Engineer: This site on a UBP-type domain-containing protein mixes aromatic side chains with charged and glycine-containing loops. A binder has to cover the greasy parts while making up for any water it strips from polar groups. We start from a 67-residue minibinder.

The target is: MSDDRAPADRWTVAADGGRPEGRTCSHTERAADGLGAFDGRGCEECVAAGSTWVHLRMCLVCGHVGCCDSSRGAHATAHYERSGHPLVRSVEPGETWAWCYTDEVFLLPAGP

The starting binder is: QLQQLTPQQQAAFRRIVLKEFARHGSDSRKLKRRVRRDFRRETGIDNLHISPDDPNNPYSYQGYIQQ

A model of the two together, with the target as the first chain:
Amino acid sequence: MSDDRAPADRWTVAADGGRPEGRTCSHTERAADGLGAFDGRGCEECVAAGSTWVHLRMCLVCGHVGCCDSSRGAHATAHYERSGHPLVRSVEPGETWAWCYTDEVFLLPAGP
Amino acid sequence: QLQQLTPQQQAAFRRIVLKEFARHGSDSRKLKRRVRRDFRRETGIDNLHISPDDPNNPYSYQGYIQQ
């Protein structure tokens, strides 16, 4: 094992405007390379159950797609609780942000 | 009449907005309701005014104390 994988700074903590020292995220290195672009699939648990969702999140650790907390199943949060995988990104059109459940911080893509 | 948030209130407001947006999404009416609820729970303030917004940009939300 080596820590020469893609830098943990692919995601930066979004400014929250009010704290003097800024927030940090100790989990951004958990984001896997190679998950690829979102392919339009639905919430895995909702599809299996014949249920519907409001918004979708993709786990950045393993690629699980689950529904948001406004959905009946809240499957993205349930996945976090079951797996400990701390990072999701939105896969809604036009949204580029991620969220760390553990550190409770909003993340934006790093760069340019 | 609208009063500016203190730095501590602004930090709480922004953190709450980002959390609720990440967990629930961009429905701005429900988002504002949840933000007011959580802000009251953290600060004791029940007259938070939230205006105006781009529902797809959680940074567009501004918070004030309504007098």

Analyst: Every structure and binding outcome here comes from prediction, and none is measured. The binder's first helix lies across target W97, W99 and F106, reaching from the target loop around G18 to the one holding D69 and S70.

Engineer: Binder R23, in that helix, makes a salt bridge and a backbone hydrogen bond with target D69. How does R23A affect the thermodynamic favourability of binding?

Analyst: It is predicted to go down. Alanine keeps the backbone bond but cannot pair with the charge, which probably explains the loss. The starting design remains the running best.

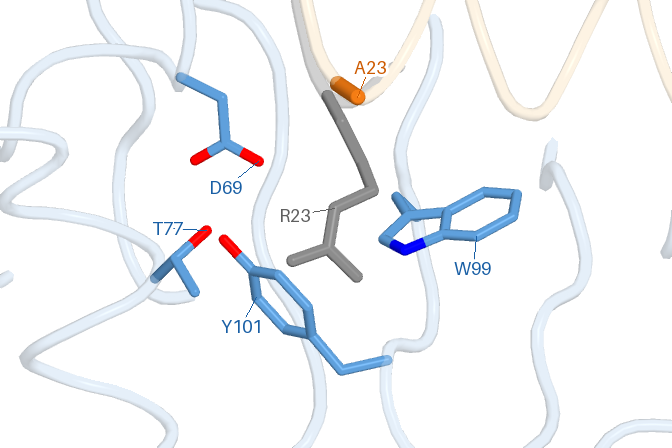
Binder change R23A, with the old side chain gray, the new one orange, and target D69, T77, W99 and Y101 blue. Only one of the repeated predictions is pictured each time, with dashes for its possible hydrogen bonds; some don't hold up in repeat predictions, and the text doesn't count them.

Engineer: Binder F21 and A22 both touch target W97 and F106, and A22 also meets target W99 and hydrogen-bonds through its backbone to target R57. Binder R34, in the second helix, grazes target S70. What consequence do F21Y, A22S and R34K together have?

Analyst: Predicted binding becomes far weaker. This mutant has no reliable placement on the target, so its contacts cannot be read, and no single change can be blamed.

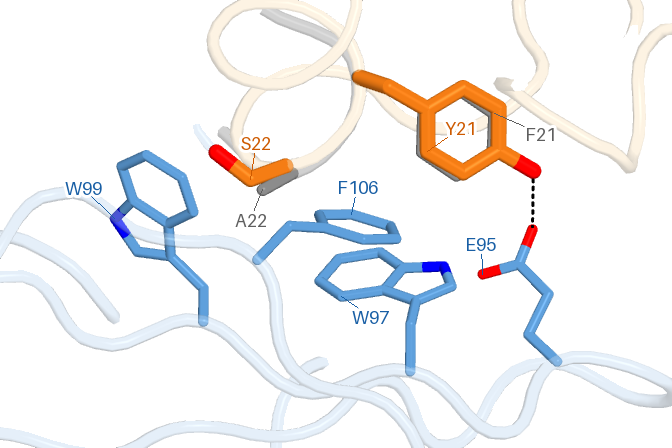
Binder changes A22S and F21Y beside target E95, W97, W99 and F106.

Engineer: Is binding preserved with A22G alone, which removes the methyl group lying against those three target aromatics?

Analyst: No, it is predicted to fall sharply, again without a dependable pose. The methyl probably fills a small space among the rings, and glycine may also loosen the helix.

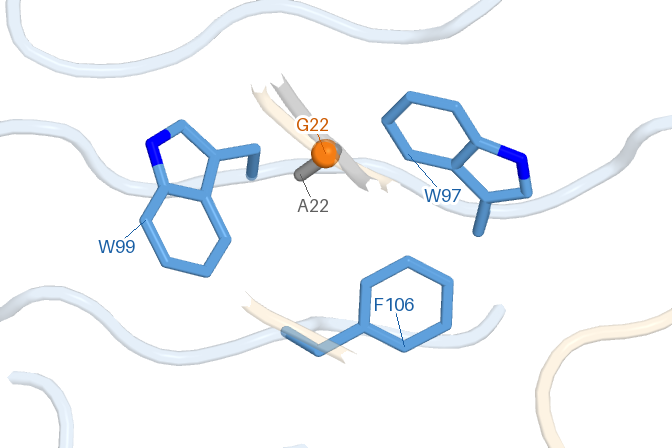
Binder change A22G with target W97, W99 and F106.

Engineer: Binder L18 and F21 in the first helix and P58 in a loop all contact target F106. Would I regret ordering L18V, F21Y and P58Q together?

Analyst: Probably; modelled binding gets worse. Valine touches target G18, W99 and F106, tyrosine keeps target W97 and F106, and glutamine has no lasting contact. Losing the proline contact may matter, as may valine's poorer helix propensity, but the effects cannot be separated.

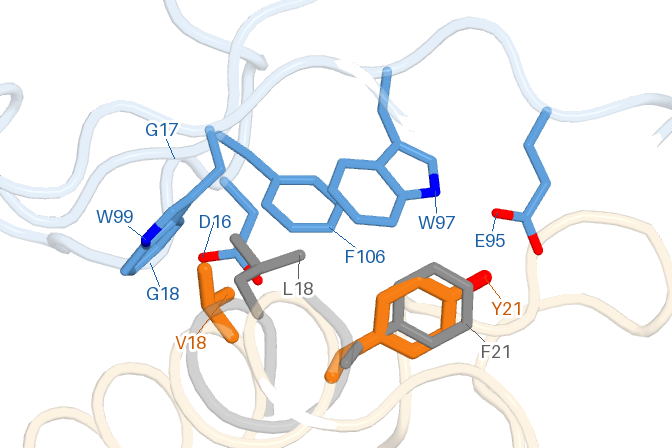
Binder changes F21Y and L18V near target G18, W97, W99 and F106.

Engineer: Binder R15, in the first helix, has no consistent partner on the target. Does R15W strengthen binding?

Analyst: Yes, it strengthens predicted binding, and this mutant becomes the running best. Tryptophan lies along target G17, G18 and R19 and hydrogen-bonds to the backbone of target E104. Glycines leave backbone exposed, which plausibly suits a flat ring with an NH donor. The pose also shifts, bringing binder Y64 against target F106 and L108.

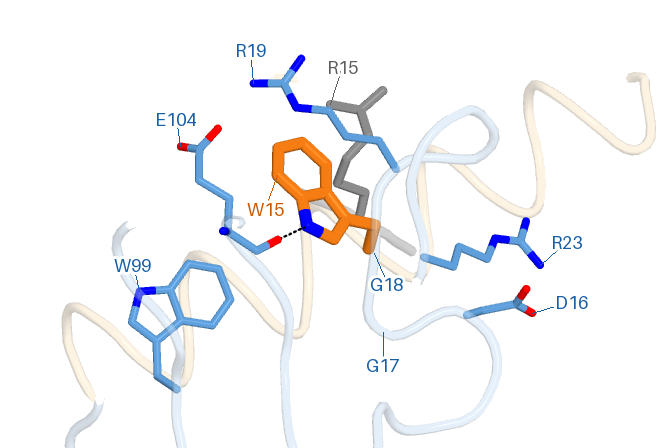
Binder change R15W among target G17, G18, R19 and E104.

Engineer: Binder L18 still rests against target F106. Is the binder worse after L18A than the running best?

Analyst: Yes, it is expected to bind far worse. Alanine still reaches target F106, while binder Y64 loses target L108. The shorter side chain probably buries too little nonpolar surface.

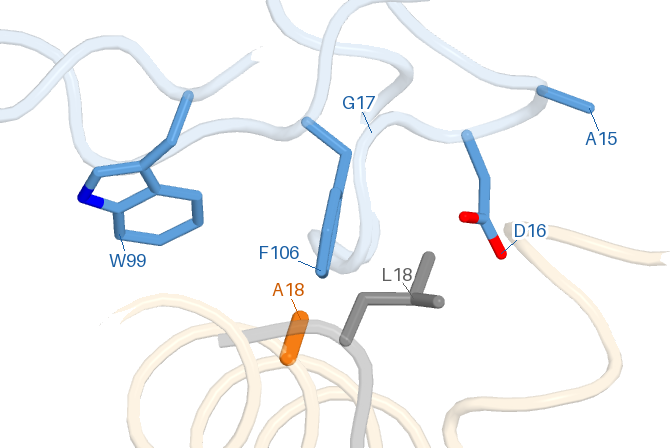
Binder change L18A near target D16, G17, W99 and F106.

Engineer: In the first helix, binder A12 brushes target P20, binder K19 lies against target W99, and binder A22 sits among the aromatics. What do A12E, K19F and A22S do to the favourability of binding?

Analyst: It is essentially unaffected in the prediction, so they are not kept. Glutamate forms a salt bridge with target R19, phenylalanine keeps target W99, and serine retains both target tryptophans but loses target F106. Serine is tolerable in this company, though gains and losses could be cancelling.

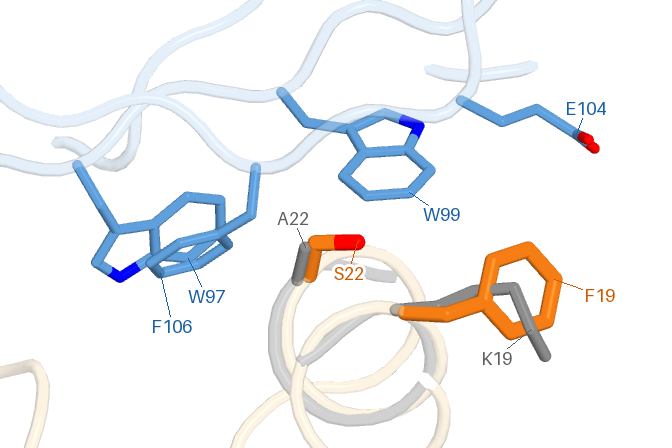
Binder changes A22S and K19F with target W97, W99, E104 and F106.

Engineer: Binder I65, in the third strand, touches target E95. What consequence does I65Y have?

Analyst: Computed binding becomes much weaker, and no trustworthy pose emerges. The larger ring may not fit there or may disturb the binder's fold, but there are no contacts to settle that.

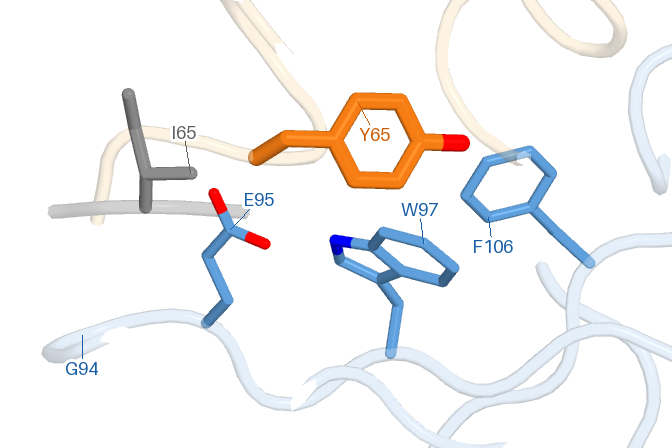
Binder change I65Y beside target G94, E95, W97 and F106.

Engineer: Binder H24, in the first helix, touches target D69 and hydrogen-bonds with target S70. In the third strand, binder Y64 meets target F106 and L108, and binder Q67 skims target G94. Is binding preserved with H24R, Y64L and Q67E?

Analyst: No, predicted binding is reduced. Arginine keeps the contact with target D69 and the backbone bond to target S70, but histidine's side-chain bonds are gone. Neither the leucine nor the glutamate holds a contact. Any of the three could contribute.

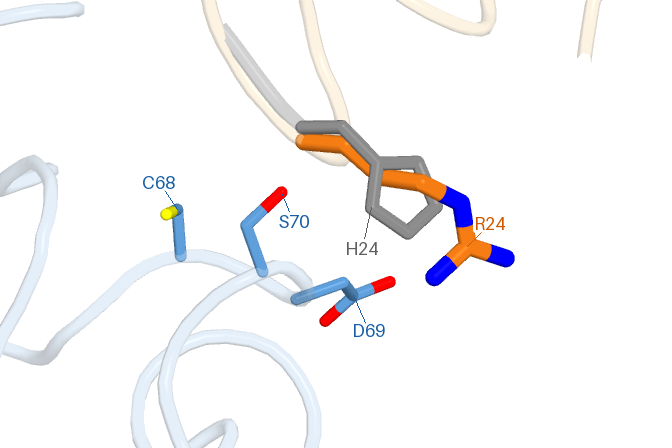
Binder change H24R with target C68, D69 and S70.

Engineer: Does Q67Y, replacing just that glutamine at the edge of target G94, strengthen binding?

Analyst: Yes, modelled binding strengthens, and Q67Y joins R15W in the running best. The tyrosine has no persistent target contact. Binder F21 gains target E95 and binder H24 gains a backbone bond to target H55, while binder Y64 leaves target F106 and L108. The contacts do not clearly explain the gain.

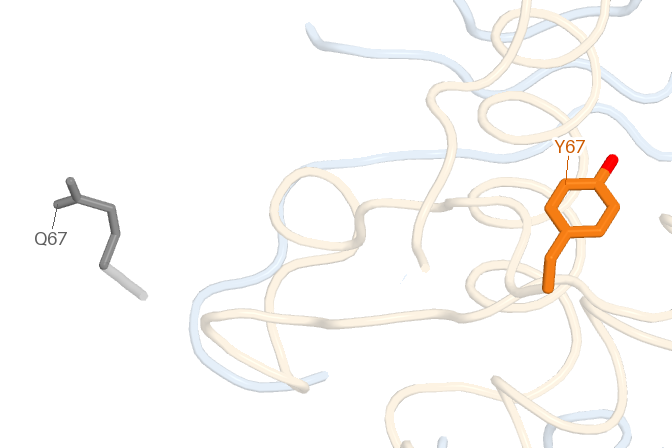
Binder change Q67Y, with the old binder laid onto the new pose and no target residue close enough to draw.

Engineer: Binder E42, in the second helix, forms a salt bridge with target R19. Is E42D something I'd regret ordering?

Analyst: Probably; predicted binding gets worse. Aspartate has the same charge but loses the bridge, most likely because it is one methylene shorter and cannot reach.

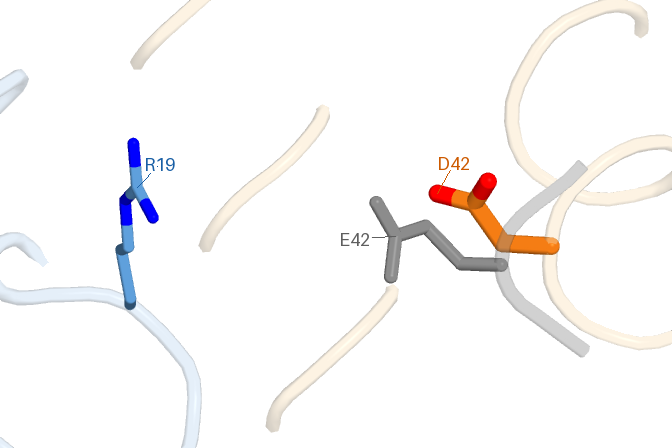
Binder change E42D with target R19.

Engineer: Binder W15 now covers target G18 and R19 and bonds to the backbone of target E104. Is the binder worse after the reversion W15R?

Analyst: Yes, it is predicted to bind far worse. Arginine loses those contacts and sits against target R23, a like charge. Lost packing and repulsion probably both count, in agreement with the forward change.

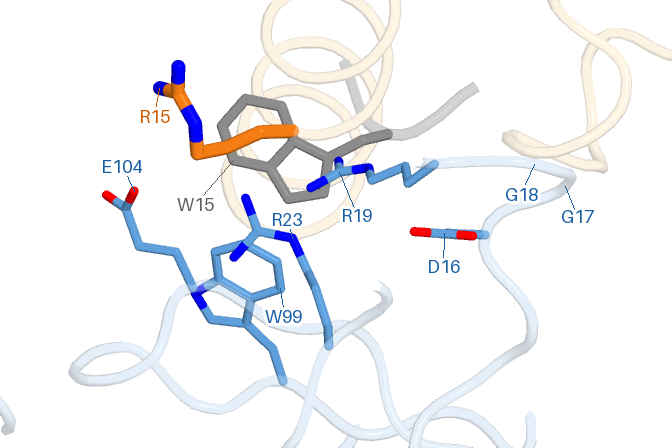
Binder change W15R among target G18, R19, R23 and E104.

Engineer: Binder A22 still faces target W97, W99 and F106, with its backbone bonded to target R57. How does A22L affect the favourability of binding?

Analyst: It goes down steeply in the prediction. Leucine keeps those partners, but binder W15 loses its bond to target E104, binder K19 leaves target W99, and the backbone of binder R23 switches from target D69 to S70. The extra bulk seems to displace the helix.

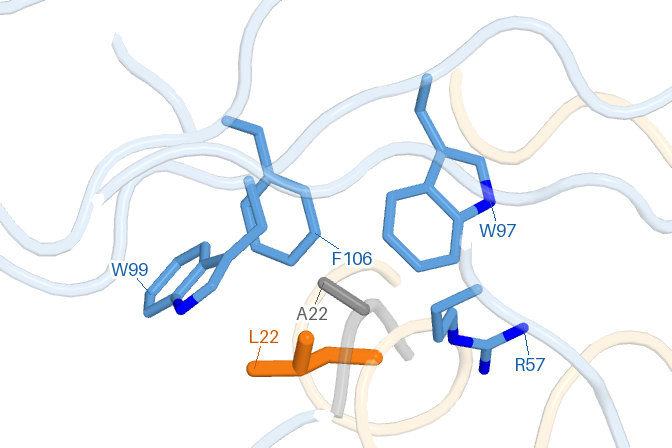
Binder change A22L with target R57, W97, W99 and F106.

Engineer: What consequence does K19I have, given that the binder's lysine lies along target W99?

Analyst: Predicted binding becomes far weaker. Isoleucine still touches target W99, but binder W15 loses its bond to target E104 and picks up target P20. Phenylalanine was tolerated here alongside other changes, so branching close to the helix backbone is a likelier cause than lost charge alone.

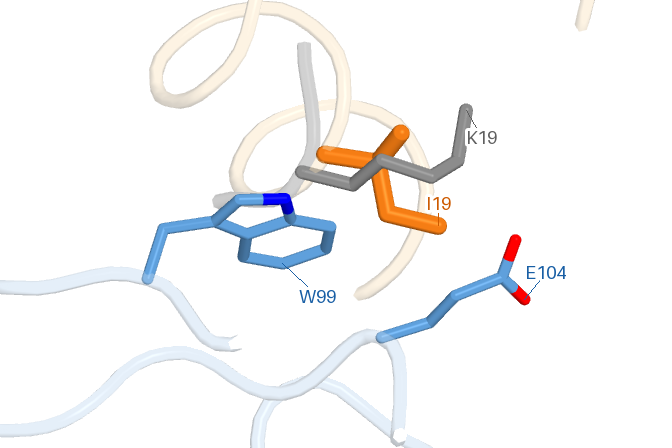
Binder change K19I beside target W99 and E104.

Engineer: Binder A12 in the first helix and T43 in the second have no stable target contacts, while binder H24 touches target D69 and bonds with target H55 and S70. Is binding preserved with A12I, H24Y and T43F?

Analyst: Preserved and improved, as modelled, so all three enter the running best. Isoleucine nestles against target R19 and P20. Tyrosine keeps only the target D69 contact and its backbone bond to target S70, and phenylalanine finds no regular partner. The added nonpolar contact at binder position 12 is a plausible contributor, but no mutant isolates it.

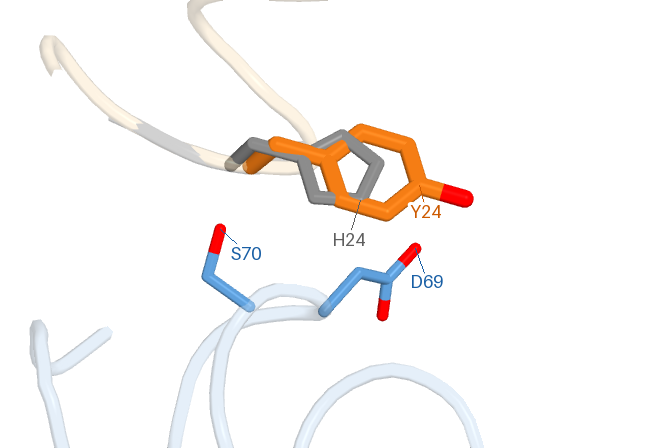
Binder change H24Y with target D69 and S70.

Engineer: Binder L2, S51 and I65, one in each strand, make no sustained contact in the running best. Would I regret ordering L2R, S51Y and I65L?

Analyst: Not really; expected binding is about unchanged, and they are not carried forward. None of the new residues engages the target. Leucine may be easier to accommodate at binder position 65 than tyrosine, though the backgrounds differ.

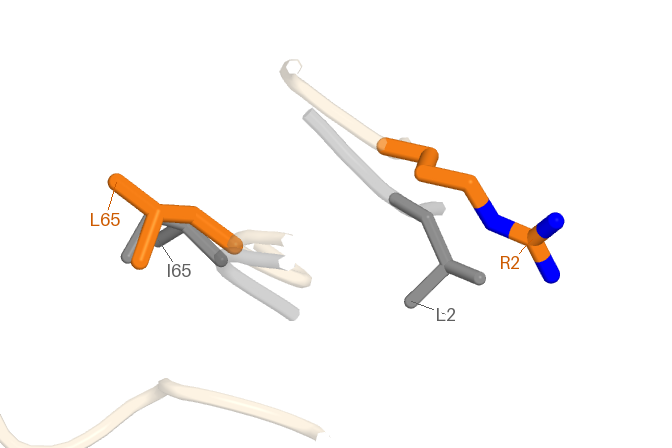
Binder changes L2R and I65L, with no target residue near enough to draw.

Engineer: Binder K30, in the second helix, also lacks a target partner. Does K30E strengthen binding?

Analyst: No, computed binding stays about the same, and the running best stands. Glutamate finds no partner either, which probably makes the charge reversal harmless, although binder I12 loses touch with target R19.

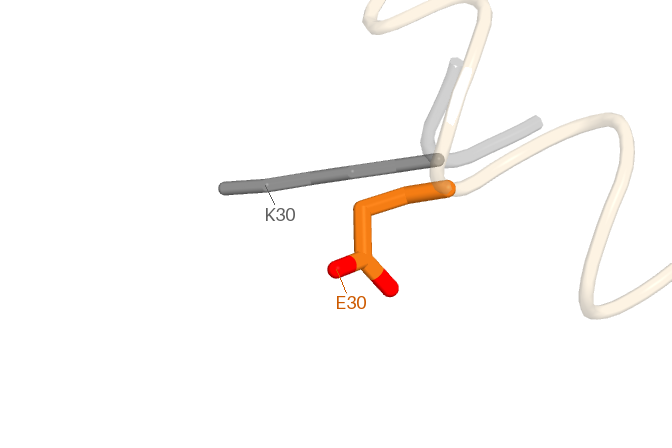
Binder change K30E, with no target residue within drawing range.

Engineer: Binder Q62, in the third strand, has no lasting hold on the target. Is the binder worse after Q62D?

Analyst: No, it is predicted to bind about the same, and the change is not kept. Aspartate likewise stays unengaged, so the interface presumably feels little difference.

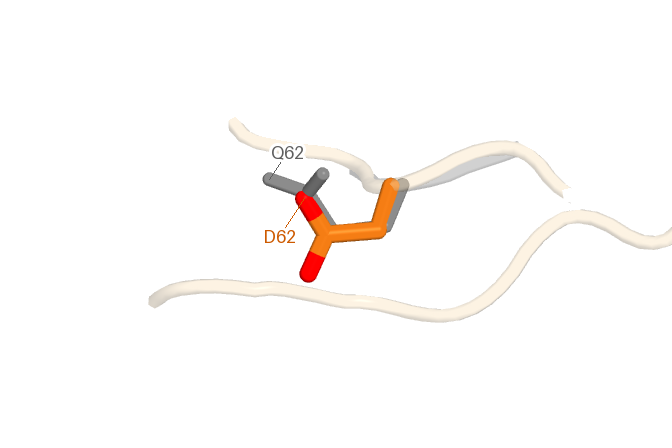
Binder change Q62D, with no target residue close enough to show.

Engineer: Which design is best overall?

Analyst: The one carrying A12I, R15W, H24Y, T43F and Q67Y. It is predicted to bind far better than the start, with a confidently modelled interface.

Its sequence is: QLQQLTPQQQAIFRWIVLKEFARYGSDSRKLKRRVRRDFRREFGIDNLHISPDDPNNPYSYQGYIQY

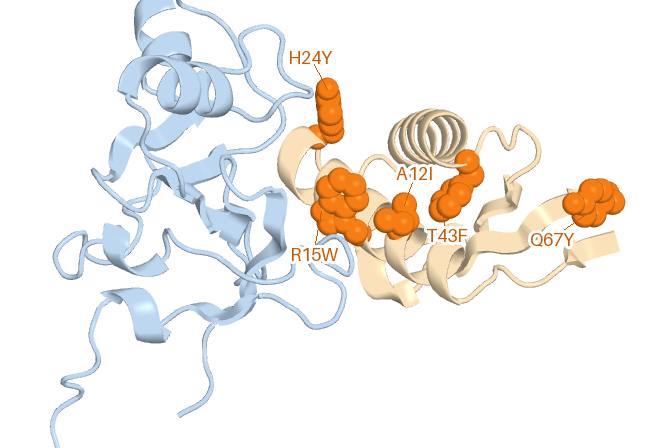
The whole final complex, with the target pale blue, the binder pale orange, and side chains that differ from the start as orange spheres.

Engineer: So what does this target want from a binder?

Analyst: The predictions favour a helix laid closely across target W97, W99 and F106. On the binder, they prefer alanine at 22 to fit among those rings, leucine at 18 against target F106, and lysine at 19 along target W99. Phenylalanine at 21 covers target W97, though it is never changed alone. Tryptophan at 15 covers target G18 and R19 and bonds to the backbone of target E104.

Around that core, they favour charged side chains long enough to reach their partners: binder R23 for target D69 and binder E42 for target R19. Binder R14 also pairs with target D16, but is untested. Binder I12, Y24 and F43 are supported only as a group, and binder Y67 helps for reasons that remain unclear.

The predictions argue against glycine or leucine at binder position 22, alanine at 18 or 23, isoleucine at 19, arginine at 15, aspartate at 42 and tyrosine at 65. Binder positions away from the interface, such as 30 and 62, appear to leave more freedom.